Refining a minibinder against a fungal oxidoreductase domain

The target is an NADP-dependent oxidoreductase domain-containing protein from Agaricomycetes fungi, and the sequence used may be just one domain of it. The binder is a 74-residue minibinder.

Target sequence: MGPDGVLKITDYPFTKTWAALEKLHESGKAKAIGVSNFSVKTLEELLRTAKIVPADNQVELHPYLIQEDLVNYCKERGITVTAYAPTGYKVVRENPLIIELAEKYKVTSTQVILAWHLARGVAVVPGSKNPEHQKENINLPTLEAEDVKRISALNRNERLSNKPVNGMMHGCTVEQLGW

Starting binder: QEELLLAFLITASREDADGRRRRVAEVAFVGPADDLDAAIEGLDALIDRFGGLDVDIFLHNDPDRPSLRRFRRR

Backbone model:
Amino acid sequence: MGPDGVLKITDYPFTKTWAALEKLHESGKAKAIGVSNFSVKTLEELLRTAKIVPADNQVELHPYLIQEDLVNYCKERGITVTAYAPTGYKVVRENPLIIELAEKYKVTSTQVILAWHLARGVAVVPGSKNPEHQKENINLPTLEAEDVKRISALNRNERLSNKPVNGMMHGCTVEQLGW
Amino acid sequence: QEELLLAFLITASREDADGRRRRVAEVAFVGPADDLDAAIEGLDALIDRFGGLDVDIFLHNDPDRPSLRRFRRR
Repeated sequence: MGPDGVLKITDYPFTKTWAALEKLHESGKAKAIGVSNFSVKTLEELLRTAKIVPADNQVELHPYLIQEDLVNYCKERGITVTAYAPTGYKVVRENPLIIELAEKYKVTSTQVILAWHLARGVAVVPGSKNPEHQKENINLPTLEAEDVKRISALNRNERLSNKPVNGMMHGCTVEQLGW
Repeated sequence: QEELLLAFLITASREDADGRRRRVAEVAFVGPADDLDAAIEGLDALIDRFGGLDVDIFLHNDPDRPSLRRFRRR
């Protein structure tokens, strides 16, 4: 811990931890290795030295926090994005547009939001890379492209699960996290 | 004194008779950041307990995640 109480990333860089996970993967003990809560900034830092691209990046994603740059960055590099807090809790599920679309497609607000994730190629169960199987298993509607855009336009860059306090989250600044 | 921690999510899956993969376990593992070899040894021992399963490991940039906290209380 640094003198200002802020976690010093350089003391134990996640790139060294990743290299150790790469050895576990190469040994055959881990079938896939991935990351969680990585941003474009921290992924760029990781990938400068990584020999294995993360299979997955699990992040908070929902209609109020769509993280389009991160999702596109991961897609371009073959990194599956998995959403946690995928419905954004009650406040997002009760949004008037989400309710309108639930009525249009004759499904629940939760099902609309999950279908929106699948339409963007975002997994809602960890480790799944097949949106067709996710849709089949939970019987989600196929949203029209315009409706996907309307849901994405609800974005307000609002974190609901990991809200920073005094610019800090779990001993890291929002800048260190790339948020 | 704050302790630096490494956090990992470990998932274990099996292939059922239909060829579909099913997650059978999800475990959080927390180890000391100042002793990477000990943390990896602990992970290695944990993975061995899932013999015969497909194991995936996720490195967390944030050790105190709401989703991990939810599942740890099972």

The site centers on target residues K31 to S36, which pair with the binder's third strand through backbone hydrogen bonds. Beside them, a target helix presents T17, A20, L21 and L24 to the binder's nonpolar side chains, and target K29 and K31 meet its acidic ones. Every structure and outcome here is a computational prediction, not an experimental observation. Each variant is made from the running best and compared with it, beginning with the starting binder.

1. R21Q changes an arginine on the binder's second strand that sits near the like charge of target K31. The variant ranks about the same and is set aside. Q21 only grazes K31, and as the pose shifts, binder L36 reaches target K16 while binder I40 leaves target L24. Relieving this repulsion apparently offers little.

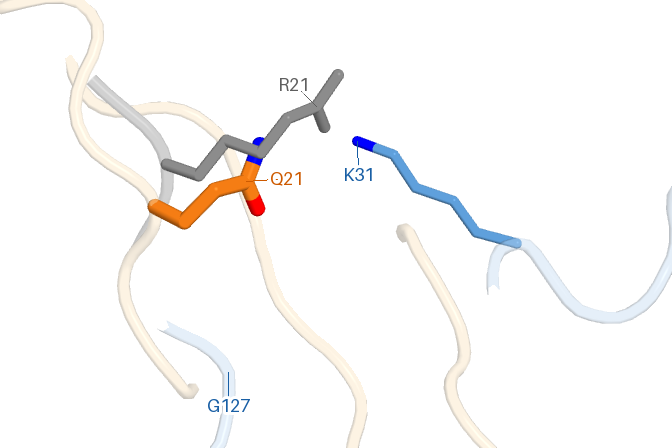
R21Q near target K31 and G127, with the old side chain gray, the new one orange and target residues blue. In every panel, a dashed line is a polar contact in that particular model; some don't hold up in repeat predictions, and the text doesn't count them.

2. In D44P/L59K, the binder's helical D44 gives up a salt bridge with target K29. Its L59 lies against target T17 and shares backbone hydrogen bonds with G34 and S36. This variant ranks lower and is dropped, and no reliable pose emerges. Proline may disrupt the helix, or lysine may put a charge in largely nonpolar surroundings.

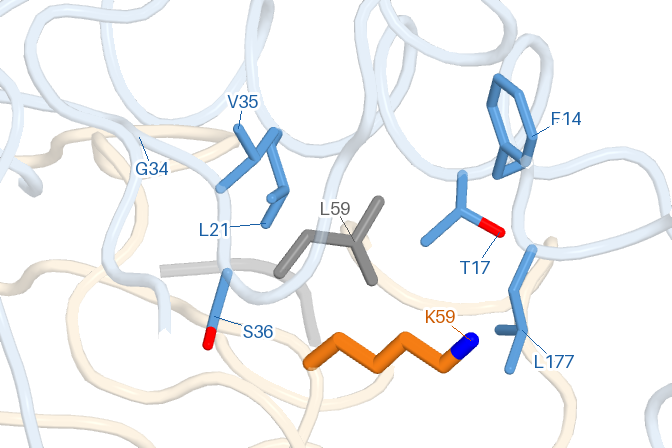
L59K laid onto the earlier pose, among target F14, T17, L21, G34 and S36.

3. F71R replaces a binder loop residue that has no stable contact with the target. It ranks higher and becomes the running best. R71 finds no steady partner either, and binder L36 again picks up target K16 while I40 loses target L24. The same shift accompanied the neutral R21Q, so contacts do not explain the gain. Arginine may simply suit an exposed position better.

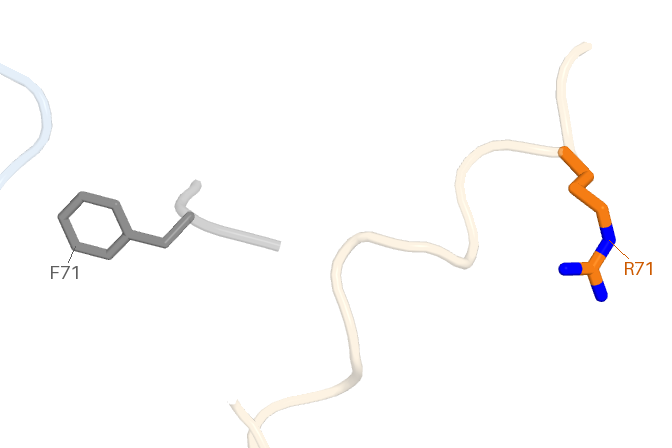
F71R, with the old binder laid onto the new pose and no target residue close enough to draw.

4. D54E/I57P alters the binder's third strand, where D54 forms a salt bridge with target K31. I57 touches target L21 and A30 and pairs its backbone with A32 and G34. The result ranks far lower, yields no dependable pose and is discarded. Proline is the likelier cause, since it lacks the backbone NH used in strand pairing, though the two changes are not separated.

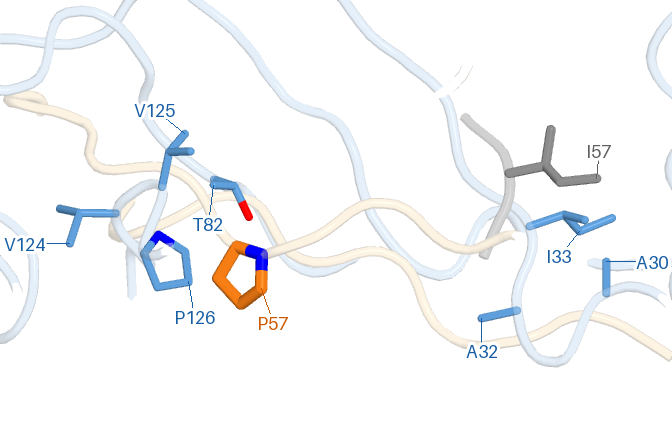
I57P laid onto the earlier pose, near target A30, A32 and I33.

5. D44S/D56T/F58H changes the binder's salt-bridge partner for target K29 and two strand residues. Binder D56 rests on target A32 and hydrogen-bonds to its backbone, while F58 lies over target G34 and D56. Ranking higher, this variant takes over as the running best. S44 hydrogen-bonds to K29, T56 stays on A32, and binder I40 regains target L24. H58 keeps the old contacts, reaches target V35, and hydrogen-bonds to target D56 and Q58. Histidine plausibly suits this polar patch and threonine favors strands, but the credit belongs to the set.

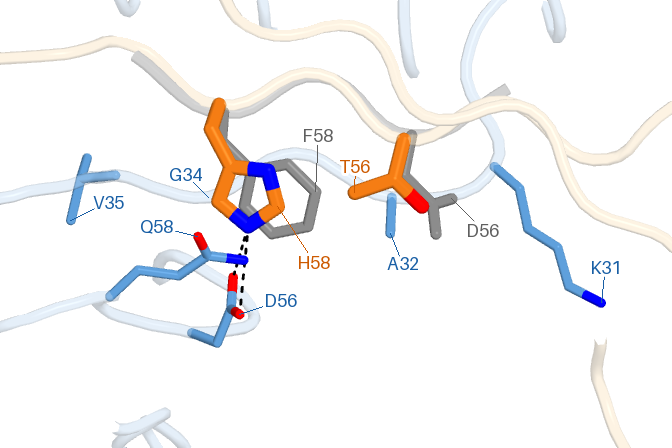
F58H and D56T beside target A32, G34, V35, D56 and Q58.

6. I57V/R65V trims the binder isoleucine that touches target L21 and A30, and replaces a loop arginine with no steady partner. The ranking is essentially unchanged, so the running best stays. V57 loses A30 but keeps L21 and the backbone pairing, and V65 makes no lasting contact. The extra methyl group of isoleucine seems dispensable.

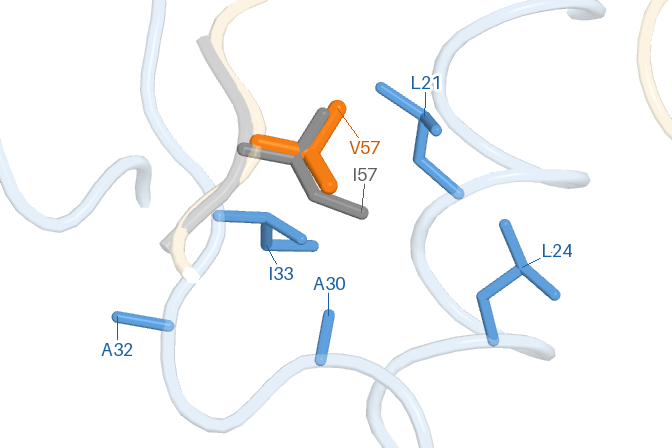
I57V among target L21, L24, A30, A32 and I33.

7. L4P/I57V makes the same trim beside target L21 and A30, now with a change at a binder loop leucine that has no regular target contact. This combination ranks higher and is carried forward. V57 behaves as before, and P4 gains no partner. Comparison with variant 6 points toward L4P, perhaps through a stiffer loop, although R65V could have masked a benefit from valine at 57.

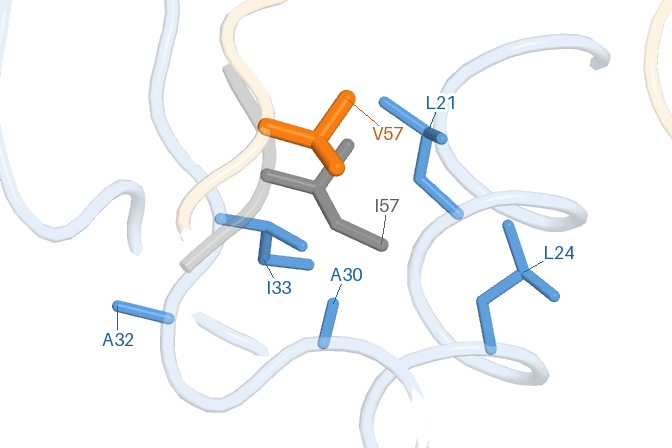
I57V, here paired with L4P, near target L21, A30 and A32.

8. T11I/H60F replaces binder T11, which has no steady contact, and H60, which hydrogen-bonds to target S36. The variant ranks lower and is not kept. I11 brushes target Q58, and F60 rests on S36 without the hydrogen bond. Binder D62 reaches target N37, but backbone bonds from binder V55 to target A32 and binder N61 to N37 disappear. Looser pairing may account for the drop.

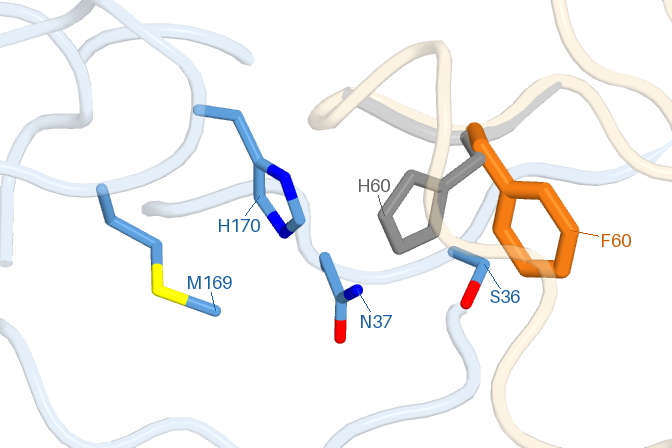
H60F with target S36, N37, M169 and H170.

9. Q1S/H60F again removes the hydrogen bond to target S36, and also changes the binder's first residue, which has no stable partner. It ranks level with the running best, which remains in place. F60 lies on S36, binder N61 trades its backbone bond to target N37 for packing, and binder R65 reaches target Y84. Phenylalanine can evidently be tolerated here, so the previous loss may owe more to T11I or to that combination.

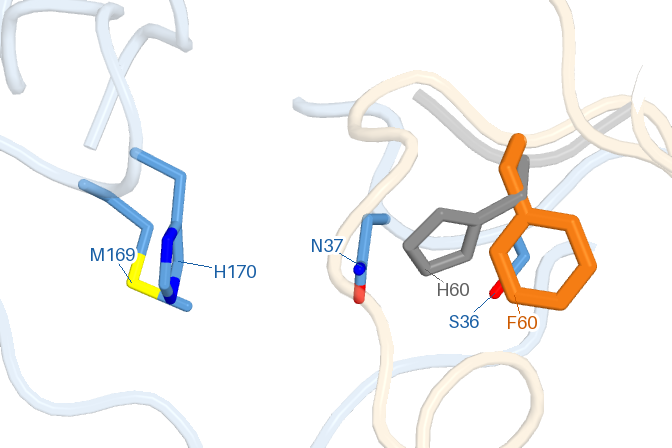
H60F, here paired with Q1S, next to target S36 and N37.

10. D54E/N61V/S67E involves binder D54, now simply resting on target K31, and S67, a loop residue with no steady contact. Binder N61 touches target F38 and makes backbone bonds to S36 and N37. The trio ranks lower and is dropped. E54 stays on K31 and E67 finds no partner. V61 keeps S36 and F38 and adds target L177, but the N37 bond goes, as does the one between binder V55 and target A32. As in variant 8, frayed pairing may be the cost.

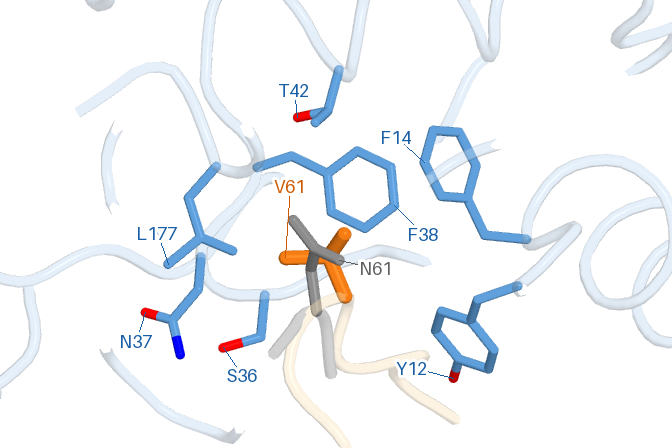
N61V surrounded by target S36, N37, F38 and L177.

11. V57W/L68V enlarges the binder valine that touches target L21 within the paired strand, and shortens a loop leucine with no consistent contact. It ranks far lower and is left behind, without a trustworthy pose. A space that accepts valine or isoleucine is probably too tight for tryptophan, though L68V may contribute.

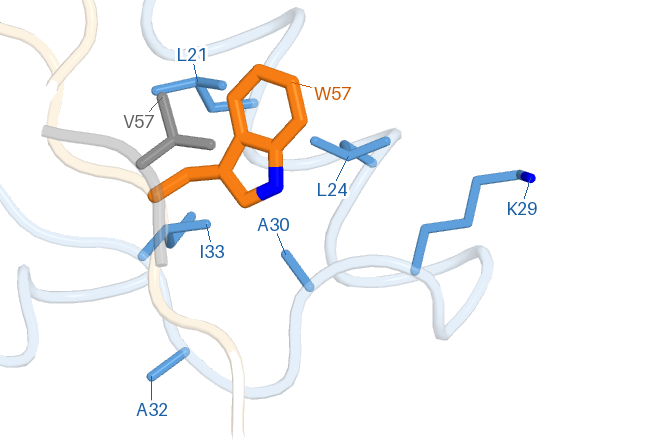
V57W among target L21, L24, K29, A30 and I33.

12. L43F/L68I changes the binder helix leucine that meets target L24, along with the same unengaged loop leucine. This variant also ranks far lower and is rejected, again with no reliable pose. Phenylalanine may fit poorly against L24. However, both this variant and the last put a beta-branched residue at 68, so that position could matter for reasons the contacts do not show.

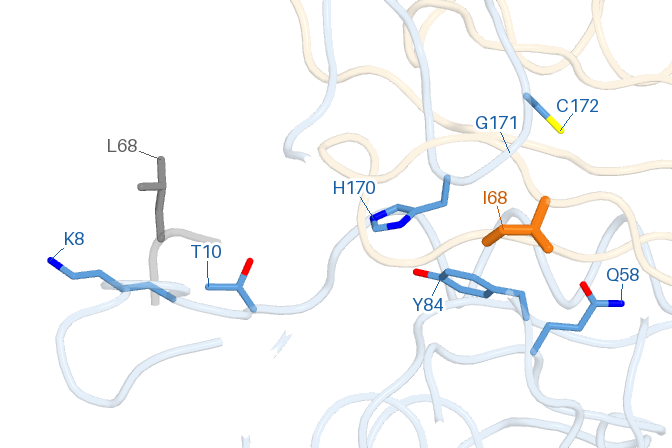
L68I laid onto the earlier pose, near target Y84, H170, G171 and C172.

13. F29D/S67M replaces a phenylalanine on the binder's second strand and a loop serine, neither in steady contact with the target. The pair ranks lower, leaving the running best as it is. D29 hydrogen-bonds to target Y12 and T17, while M67 has no stable partner. The new bonds may not repay the cost of shielding a charge from water or of losing an aromatic residue from the binder's fold.

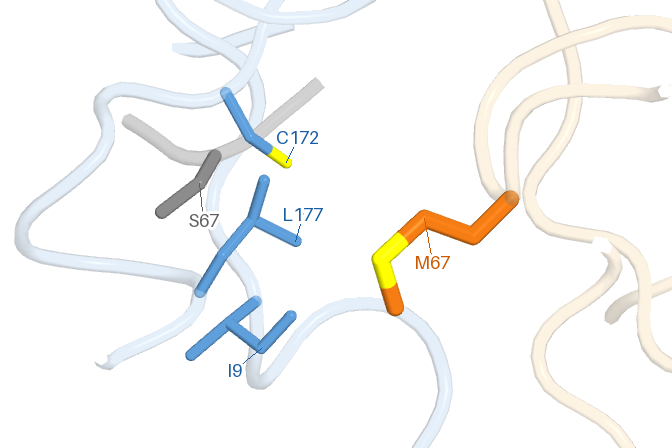
S67M, with the old binder laid onto the new pose, near target I9, C172 and L177.

14. I40Y/L43I changes two binder helix residues: I40 touches target A20 and L24, and L43 also touches L24. The variant ranks far lower and is abandoned. Y40 lies against target K23 and L24 instead of A20, and I43 hardly reaches L24. The shifted pose adds contacts, including binder L6 with target T17 and binder I47 with L24, but binder H58 stops packing against target D56. Taken with variant 12, this suggests that the helices need closely matched side-chain shapes.

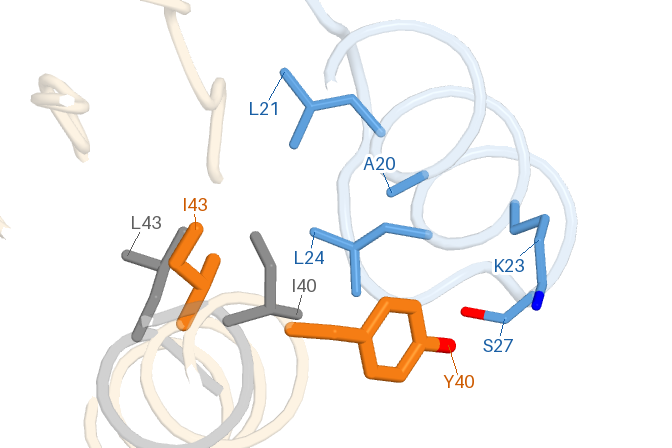
I40Y and L43I facing target A20, L21, K23 and L24.

15. R23H/R65K replaces binder R23, which just skims target V125, and R65, which has no steady partner. It ranks higher and becomes the running best. H23 lightly touches target P126, and K65 stays unengaged. Binder L59 gains target F38, while binder H58 packs less against target D56. Better seating of L59 may help, but the changed residues' own contacts explain little.

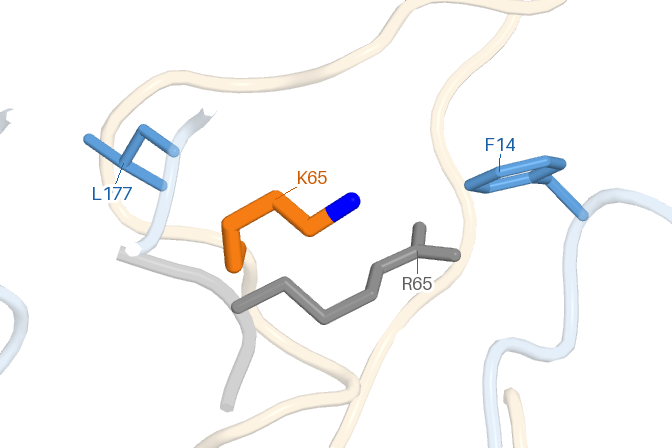
R65K, with the old binder laid onto the new pose, near target F14 and L177.

The best design overall is variant 15, which carries L4P/R23H/D44S/D56T/I57V/F58H/R65K/F71R. It ranks far higher than the start, and its interface is predicted with confidence.

Final binder: QEEPLLAFLITASREDADGRRRHVAEVAFVGPADDLDAAIEGLSALIDRFGGLDVTVHLHNDPDKPSLRRRRRR

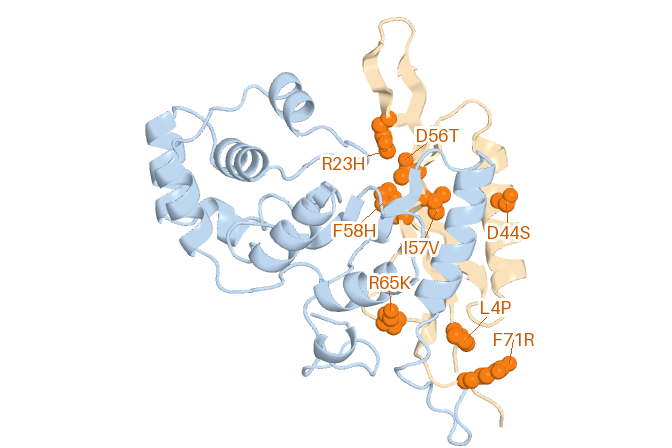
The final complex, with the target pale blue, the binder pale orange and side chains that differ from the start as orange spheres.

Above all, the predictions favor intact backbone pairing between binder residues 55 to 61 and target K31 to S36. Along that stretch they favor valine or isoleucine at 57 against target L21, and leucine at 59 among target F14, T17, W18 and F38. Threonine at 56 and histidine at 58, which hydrogen-bonds to target D56, succeed as part of a set. Position 60 can take histidine or phenylalanine, and asparagine remains the preferred choice at 61.

The target helix is matched by nonpolar binder residues F8, L36, I40 and L43. Target K29 and K31 are met by polar or acidic ones, namely S44, D48 and D54. The predictions disfavor variants with proline in the binding strand or helix, a charge at 59 or 29, aromatic bulk at 40, 43 or 57, or beta-branching at 43 or 68, although each was tested alongside another change. Loop positions without steady contacts are also worth exploring, as F71R shows, and in the final model R71 touches target M1.